Substitutions in a nanobody designed against YoeB

The target is the putative mRNA interferase YoeB from the Bacteroidota/Chlorobiota group, or possibly one domain of it: MRLVRLDPDAVRDLAWWKGRHPQSVHKVVDLIDSIQHRPFDGPGNPEPLIGQLKGLWSRRIDDTHWLVYDVTADGIRVLACRYKLDEG

The starting binder is a 126-residue nanobody (VHH): QVQLVESGGGPVEAGGSLRLSCAASGRTDDIYFMAWFRQAPGKEREFLSVLSRLVDTASIADSVKGRFTMSRDPAKITVYLQMNGLKPEDTAVYYCAAASALSSRSESRPSAYDDWGQGTQVTVSS

Folding the sequences together gives this model.
Amino acid sequence: MRLVRLDPDAVRDLAWWKGRHPQSVHKVVDLIDSIQHRPFDGPGNPEPLIGQLKGLWSRRIDDTHWLVYDVTADGIRVLACRYKLDEG
Amino acid sequence: QVQLVESGGGPVEAGGSLRLSCAASGRTDDIYFMAWFRQAPGKEREFLSVLSRLVDTASIADSVKGRFTMSRDPAKITVYLQMNGLKPEDTAVYYCAAASALSSRSESRPSAYDDWGQGTQVTVSS
Repeated sequence: MRLVRLDPDAVRDLAWWKGRHPQSVHKVVDLIDSIQHRPFDGPGNPEPLIGQLKGLWSRRIDDTHWLVYDVTADGIRVLACRYKLDEG
Repeated sequence: QVQLVESGGGPVEAGGSLRLSCAASGRTDDIYFMAWFRQAPGKEREFLSVLSRLVDTASIADSVKGRFTMSRDPAKITVYLQMNGLKPEDTAVYYCAAASALSSRSESRPSAYDDWGQGTQVTVSS
């Protein structure tokens, strides 16, 4: 089973969700669980990021927020879960 | 909402060095990207560098790679541009920019950034 580590920014983002949209915390947890079992496939339209964030991956939380994560030899690193991605 | 103030510009002789600073204030919690641009007279704004709060290594434009580096102070909302080996063609107004979101294909475009500083002049004499 892959270990999951949350960066400080991801912990801050979860606290933000808990305070403003608690139902979205369930979505974030479900995405993390999915990533832990299938890091490159599953809900939230997993996509590799490019540019400054090359090497990282995203999953969509809602219309305007994404979860950003890295898949390492040791497990899954969640860098953010309030990240905004321009679809254009 | 976010105010960006650049400093550290001024006259410098060719071959010299300068370090620019950009301090952010206001609603800084939403800043995910900070970038440096420059604009020489009669030219479009040119992308130089960008740094996400999520990573520790900046992206640097090829035109200045090896001479310019970008960094930040984790204790402050401040980014720096270290400029070495300055040339007369580096003469420009240097701008700091910030964004709460960034398309991976648009990080080099000025339109990707929500907030801009007023700029600091760098003048490199021969």

Residues are numbered sequentially along each chain, not by an antibody scheme. All structures and effects described here are computed, not measured.

The target's site comprises helix residues D9, R12 and D13, strand residues V68, L79 and A80, and loop residues Q52, L53, R82, Y83, K84 and D86. At the start, the binder's CDR1 lies by D13, R82 and Y83. Its CDR2 hydrogen-bonds to Q52 and reaches D9 and the strands, while its CDR3 meets the loops. Each variant is built on the running best, initially the starting design.

Variant 1. A58P changes a CDR2 alanine that only grazes target Q52. Computed against the running best, the outcome is flat for binding. Proline makes the same faint contact, so the backbone here appears to tolerate its rigid ring. The starting design stays.

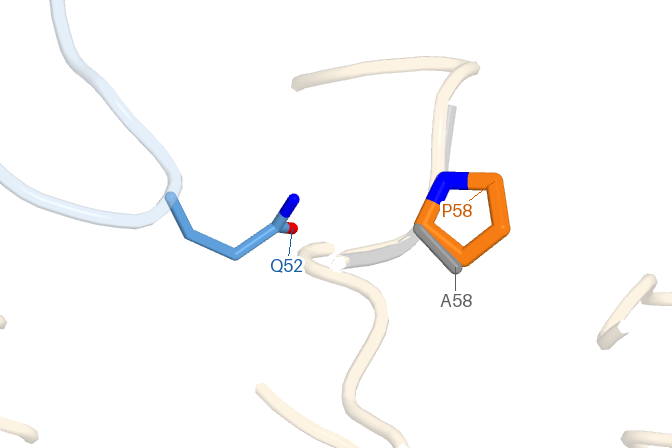
A58P beside target Q52, with the old side chain gray, the new one orange and the target's residues blue. Each close-up shows one of several predicted models, with close polar atoms joined by dashes; the text goes by what most predictions agree on, which may be fewer bonds.

Variant 2. S106N replaces a CDR3 serine that has no steady contact with the target. With S106N introduced, the predicted affinity holds steady. Asparagine just reaches target D86, probably too lightly to matter, and is not kept.

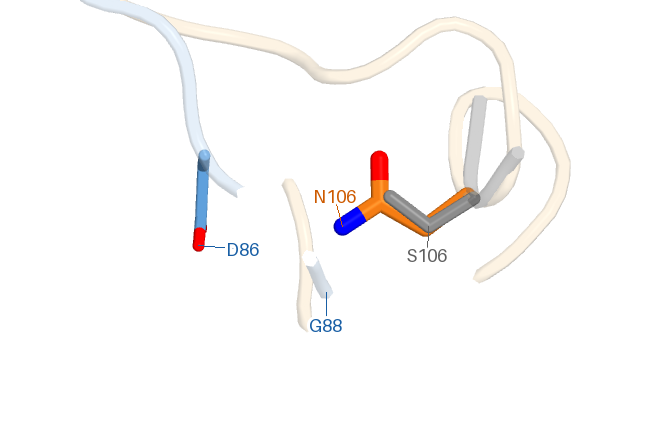
S106N with target D86 and G88.

Variant 3. D29S removes a negative charge from CDR1, where the aspartate brushes target R12. Once D29S is introduced, the modelled interaction persists essentially unaltered. Serine brushes R12 too, suggesting that the nearby opposite charges were contributing little. D29 stays.

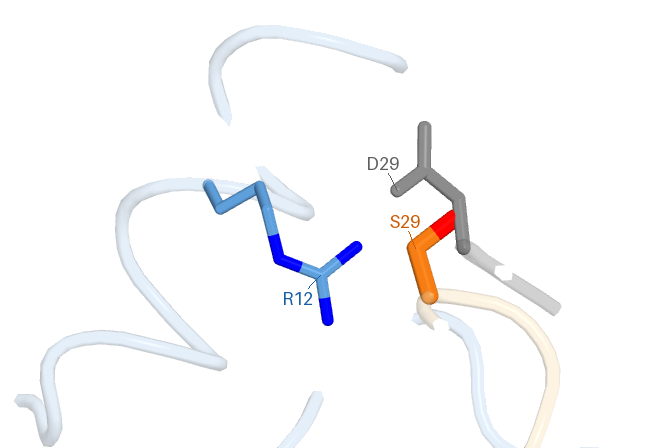
D29S near target R12.

Variant 4. T57S+A101E alters a CDR2 threonine with a backbone hydrogen bond to target Q52, and a CDR3 alanine resting against target K84. The pair likely makes a looser binder than the running best. S57 keeps the backbone bond, but binder S59 loses its hydrogen bond to Q52. E101 still lies against K84 and brings its negative charge close to target D86. Repulsion is a plausible cause, though neither substitution is isolated. Both are dropped.

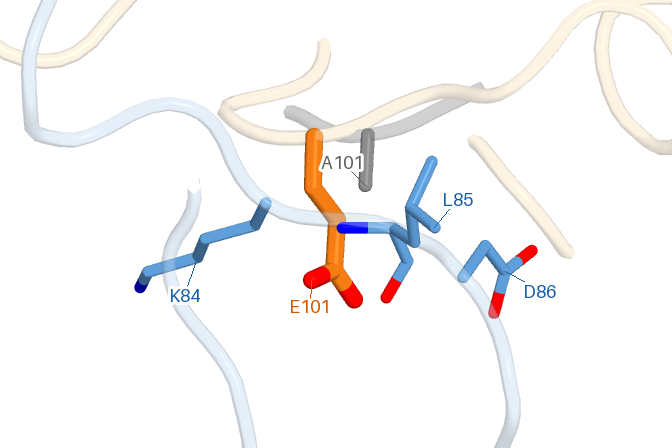
A101E with target K84, L85 and D86.

Variant 5. A101G removes the methyl group that rests against target K84. The computed outcome is flat for binding. Glycine only skims target Y83, K84 and D86, and binder L51 loses its backbone hydrogen bond to target Q52. Neither the methyl nor that bond seems essential. The running best is unchanged.

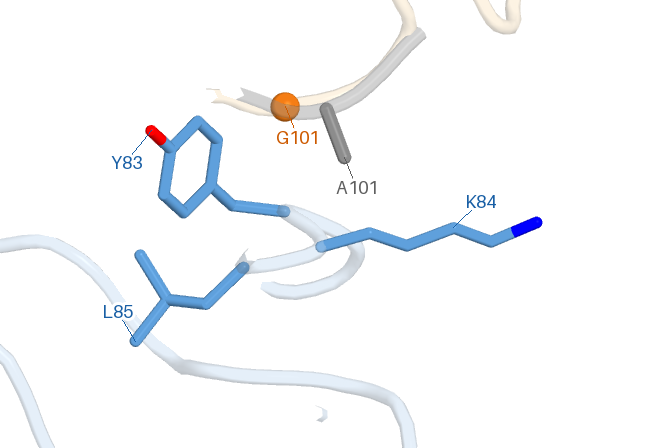
A101G with target Y83, K84 and L85.

Variant 6. S59D replaces a CDR2 serine that hydrogen-bonds to target Q52. With it, the expected affinity stays about level. Aspartate keeps the bond and presses against Q52, while binder D29 gains a salt bridge to target R12. However, binder L51 loses its bond to Q52, and binder E107 its packing with target G51. Gains and losses may cancel, and S59 stays.

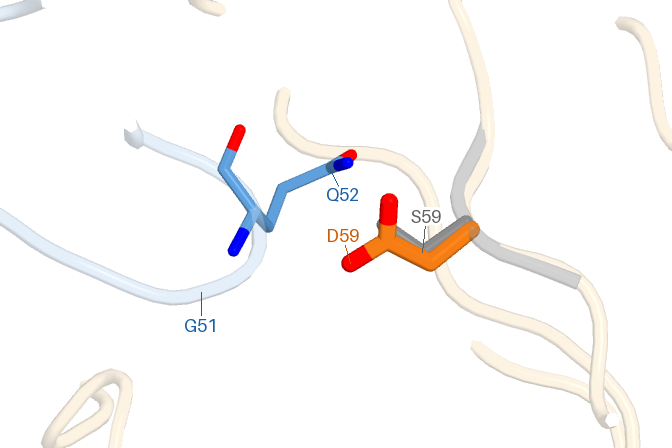
S59D with target G51 and Q52.

Variant 7. A58N puts a polar amide in place of the alanine that grazes target Q52. Once it is introduced, the predicted interaction weakens. The binder cannot be placed reliably, so there are no new contacts to interpret. Since proline is tolerated, this position may be sensitive to side-chain shape or polarity through its effect on CDR2. A58 stays.

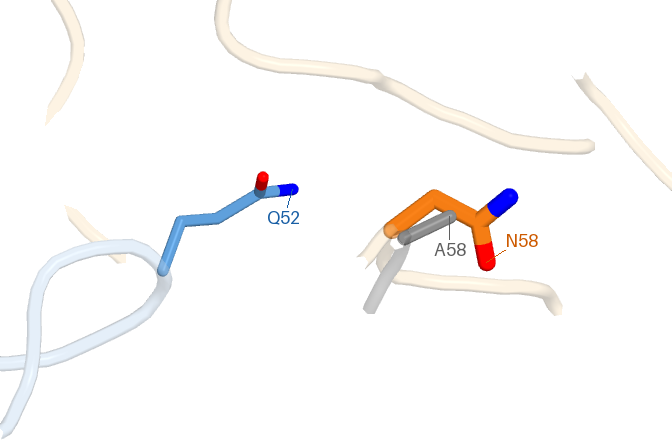
A58N beside target Q52.

Variant 8. E107S shortens a CDR3 glutamate that lies against target G51 and hydrogen-bonds to the backbone of target Q52. This likely makes a looser binder than the running best. Serine has no steady target contact, although binder A101 gains packing with target D86. The shorter side chain probably cannot span the gap to the loop. E107 is retained.

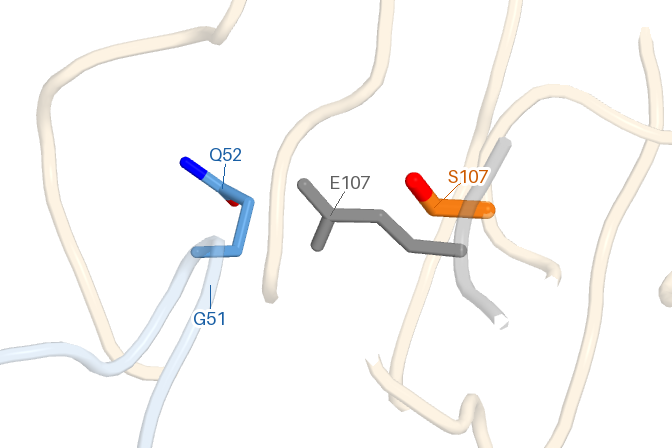
E107S with target G51 and Q52.

Variant 9. S52I replaces a CDR2 serine that sits against target Q52 and makes a backbone hydrogen bond with it. The computed outcome is strongly negative for binding, and no dependable arrangement of the complex emerges. Isoleucine is nonpolar and branches close to the backbone, so it may crowd a spot where the chains meet closely. It is discarded.

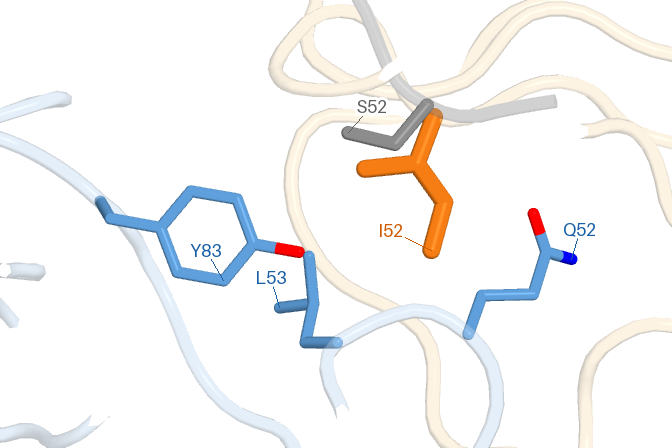
S52I with target Q52, L53 and Y83.

Variant 10. A58Y+A101E replaces the alanines that graze target Q52 and rest against target K84, respectively. With both introduced, the predicted affinity falls sharply. The binder's placement is too uncertain to give contacts. A bulky ring at 58 and an acid near target D86 are both suspects, but their effects cannot be separated. Neither is kept.

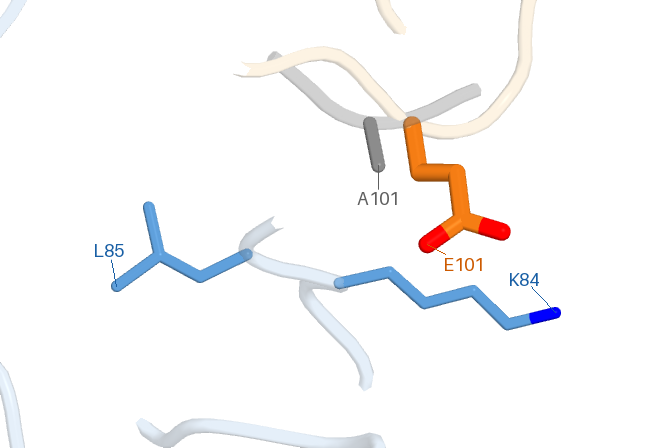
A101E with target K84 and L85.

Variant 11. R105N replaces a CDR3 arginine that lies against G88, the target's terminal residue. Once it is introduced, the modelled interaction is about as strong as before. Asparagine lightly contacts target I50, while binder L51 and V55 lose their hydrogen bond and packing, respectively, with target Q52. The arginine's contact appears dispensable, but the running best stands.

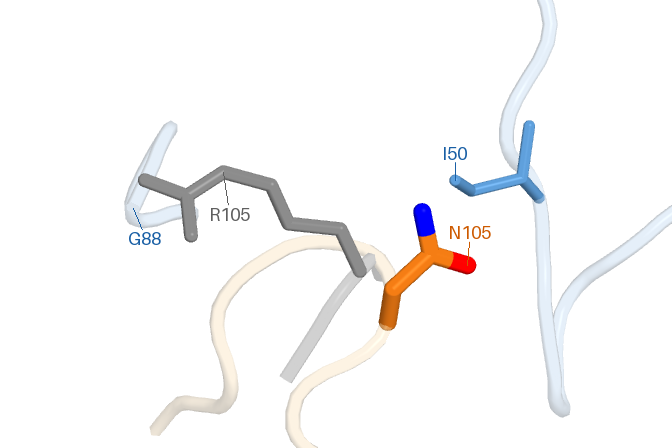
R105N with target I50 and G88.

Variant 12. S52Q lengthens the binder serine that packs and bonds with target Q52. It likely makes a looser binder than the running best, and the complex has no trustworthy geometry. Glutamine is polar, so its failure suggests that polarity alone is insufficient and that length matters too. It is not kept.

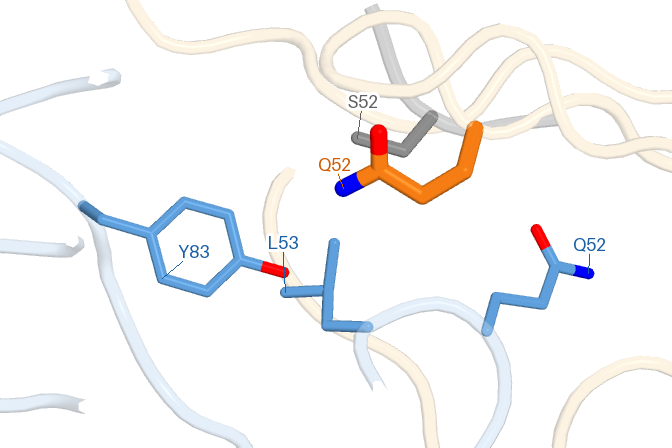
Binder substitution S52Q with target Q52, L53 and Y83.

Variant 13. S52N+D56T changes the same serine beside target Q52, along with a CDR2 aspartate that has no steady target contact. The computed outcome is positive for binding. N52 keeps the serine's contacts, adds packing with target L53 and hydrogen-bonds to target Y83. T56 makes no steady contact. Elsewhere, binder V50 gains a backbone bond to target Q52, and framework K76 a salt bridge to target D9. Binder L51 and T57 lose their bonds to Q52, and binder F33 its packing there.

Asparagine, shorter than glutamine and polar unlike isoleucine, may be just the size to reach Y83. Removing the charge at 56 could also help, so the credit belongs to the pair, which becomes the running best.

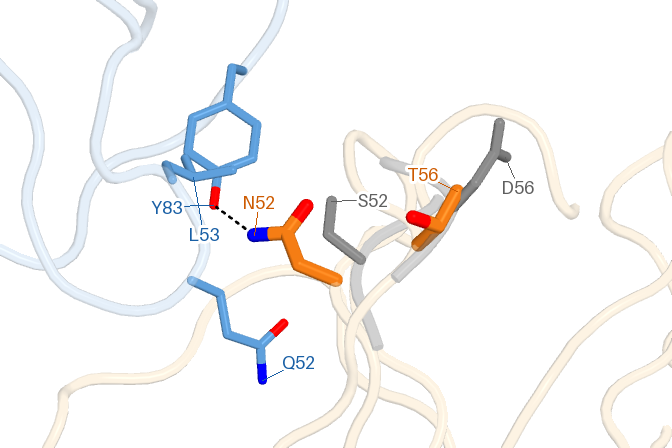
S52N+D56T with target Q52, L53 and Y83.

Variant 14. Y32E+R53Y replaces a CDR1 tyrosine, now lying against target Y83, and a CDR2 arginine that packs and forms a salt bridge with target D9, close to the like-charged target R12. With the pair introduced, the predicted affinity drops steeply. No reliable complex is obtained. Losing the aromatic contact, the salt bridge or both could be responsible, and both substitutions are dropped.

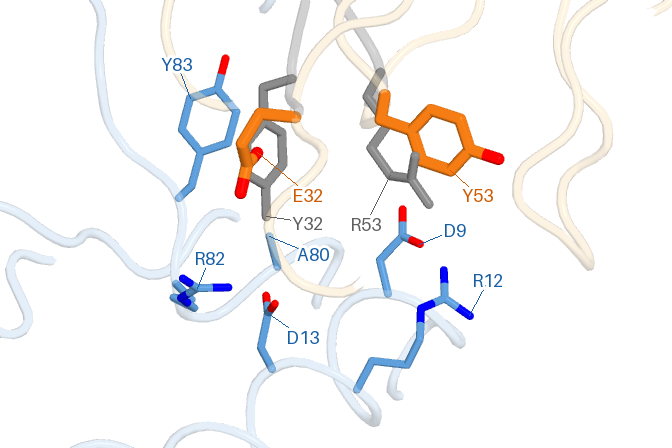
Y32E+R53Y with target D9, R12, D13, A80, R82 and Y83.

Variant 15. Y32W enlarges the CDR1 ring that lies against target Y83. Once it is introduced, the modelled interaction strengthens greatly. Tryptophan contacts target D13, A80, R82 and Y83 and hydrogen-bonds to the backbone of R82. Its broad indole probably fills space that tyrosine leaves open, while its ring NH offers a hydrogen-bond donor. This variant becomes the running best.

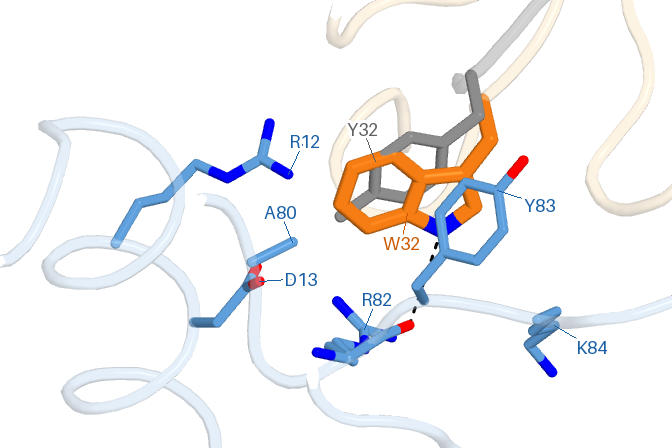
Y32W with target R12, D13, A80, R82, Y83 and K84.

Variant 16. W32Y+L102D replaces the tryptophan spanning target D13, A80, R82 and Y83, and a CDR3 leucine that skims target D86. The pair likely makes a much looser binder than the running best. Y32 retains only the contact with Y83. D102 packs with target Y83 and L85, hydrogen-bonds to Y83 and makes backbone-to-backbone bonds with K84 and D86. Binder D30 gains a salt bridge to target R82, and binder L54 packing with target L53, while binder S103 loses contact with D86.

Given variant 15, losing tryptophan probably explains much of the fall, which the new contacts fail to offset. The effect of L102D alone is unknown. Neither substitution is kept.

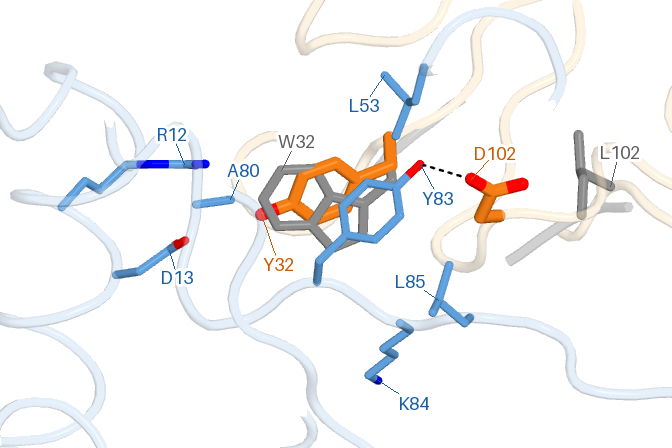
W32Y+L102D with target R12, D13, L53, A80, Y83, K84 and L85.

Variant 17. F33W enlarges a CDR1 phenylalanine that rests against target Y83. The computed outcome is positive for binding. Yet W33 only brushes target Q52 and Y83, and binder N52 loses its packing with Q52. The contacts do not explain the gain, though the larger ring might support the binder's own loops. F33W joins the running best.

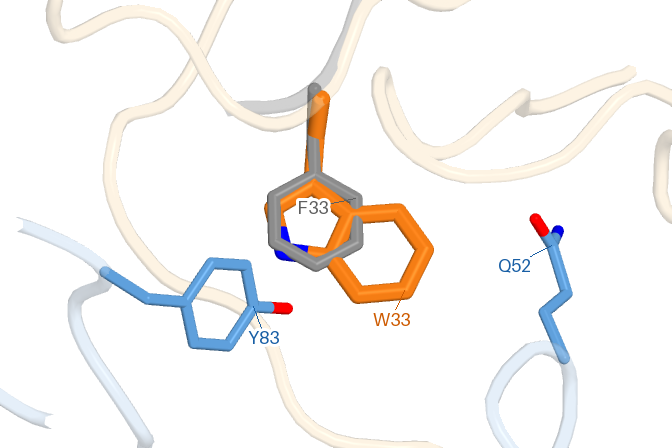
F33W with target Q52 and Y83.

Variant 18. S106A removes the hydroxyl from a CDR3 serine that now grazes target D86. With it, the expected affinity holds steady. Alanine has no lasting target contact. Together with variant 2, this suggests that position 106 is peripheral. S106 stays.

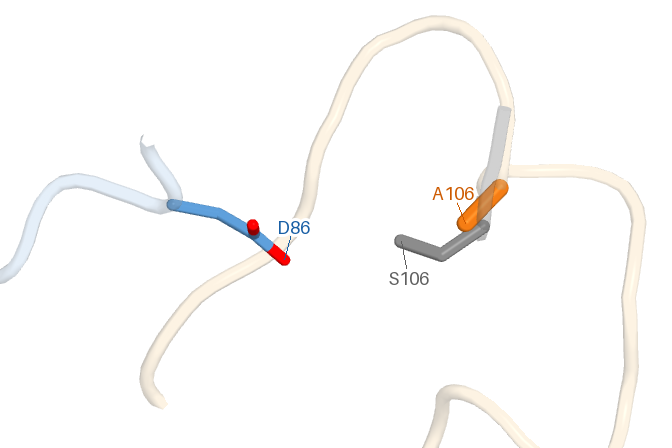
S106A near target D86.

Variant 19. A58V+S100A changes the CDR2 alanine grazing target Q52 and a CDR3 serine grazing target K84. Once both are introduced, the predicted interaction weakens greatly. Both new residues keep those faint contacts. Binder L54, V55 and A101 gain packing with target D9, L53 and D86, respectively, while binder R53 loses its packing with D9. These shifts do not readily explain so large a fall. Branching at 58 or the missing hydroxyl at 100 might disturb the loops. Both are dropped.

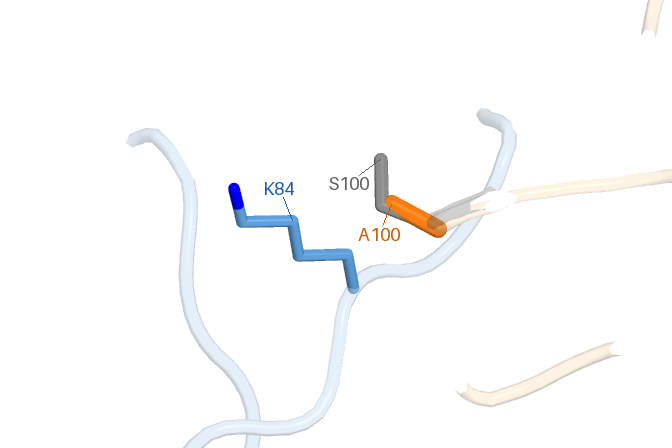
S100A beside target K84.

The overall best is variant 17, which carries Y32W+F33W+S52N+D56T. Its complex is modelled with confidence, and it is predicted to bind far better than the starting design.

Its sequence is: QVQLVESGGGPVEAGGSLRLSCAASGRTDDIWWMAWFRQAPGKEREFLSVLNRLVTTASIADSVKGRFTMSRDPAKITVYLQMNGLKPEDTAVYYCAAASALSSRSESRPSAYDDWGQGTQVTVSS

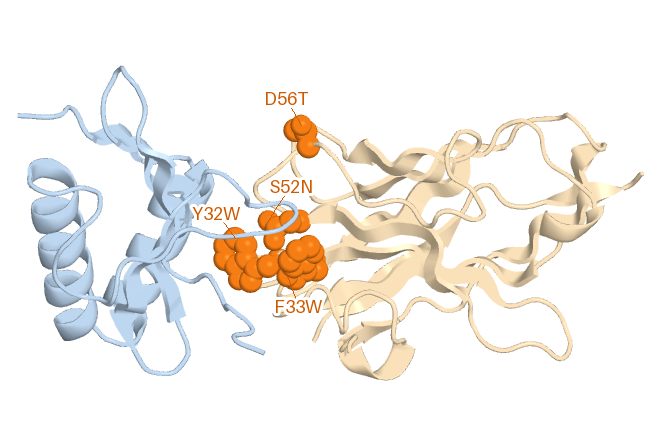
The whole final complex, with the target pale blue, the binder pale orange and side chains that differ from the start as orange spheres.

For this target, the predictions favor an interface centered on Y83 and its neighbors. The clearest preference is tryptophan at binder position 32, covering target A80, R82 and Y83 and bonding to the R82 backbone. Tryptophan is also favored at 33, for less evident reasons. At binder position 52, a compact polar residue fits between target Q52, L53 and Y83, with asparagine favored in combination with T56.

Around this center, the best design keeps the hydrophobic L54 against target V68, L79, A80 and Y83, and the positive R53 and K76 paired with target D9. Binder V50, V55 and S59 engage target Q52. None of these is shown individually to be essential. Binder E107 is favored over serine, although its contacts are not evident in the final complex. Positions 29, 59, 105 and 106 tolerate the substitutions tried.

The predictions argue against isoleucine or glutamine at 52 and asparagine at 58. On the weaker evidence of paired substitutions, they also discourage tyrosine or valine at 58, glutamate at 101 near target D86, and giving up the ring at 32 together with the arginine at 53. They favor the right side-chain size and chemistry at a few central positions over simply adding contacts.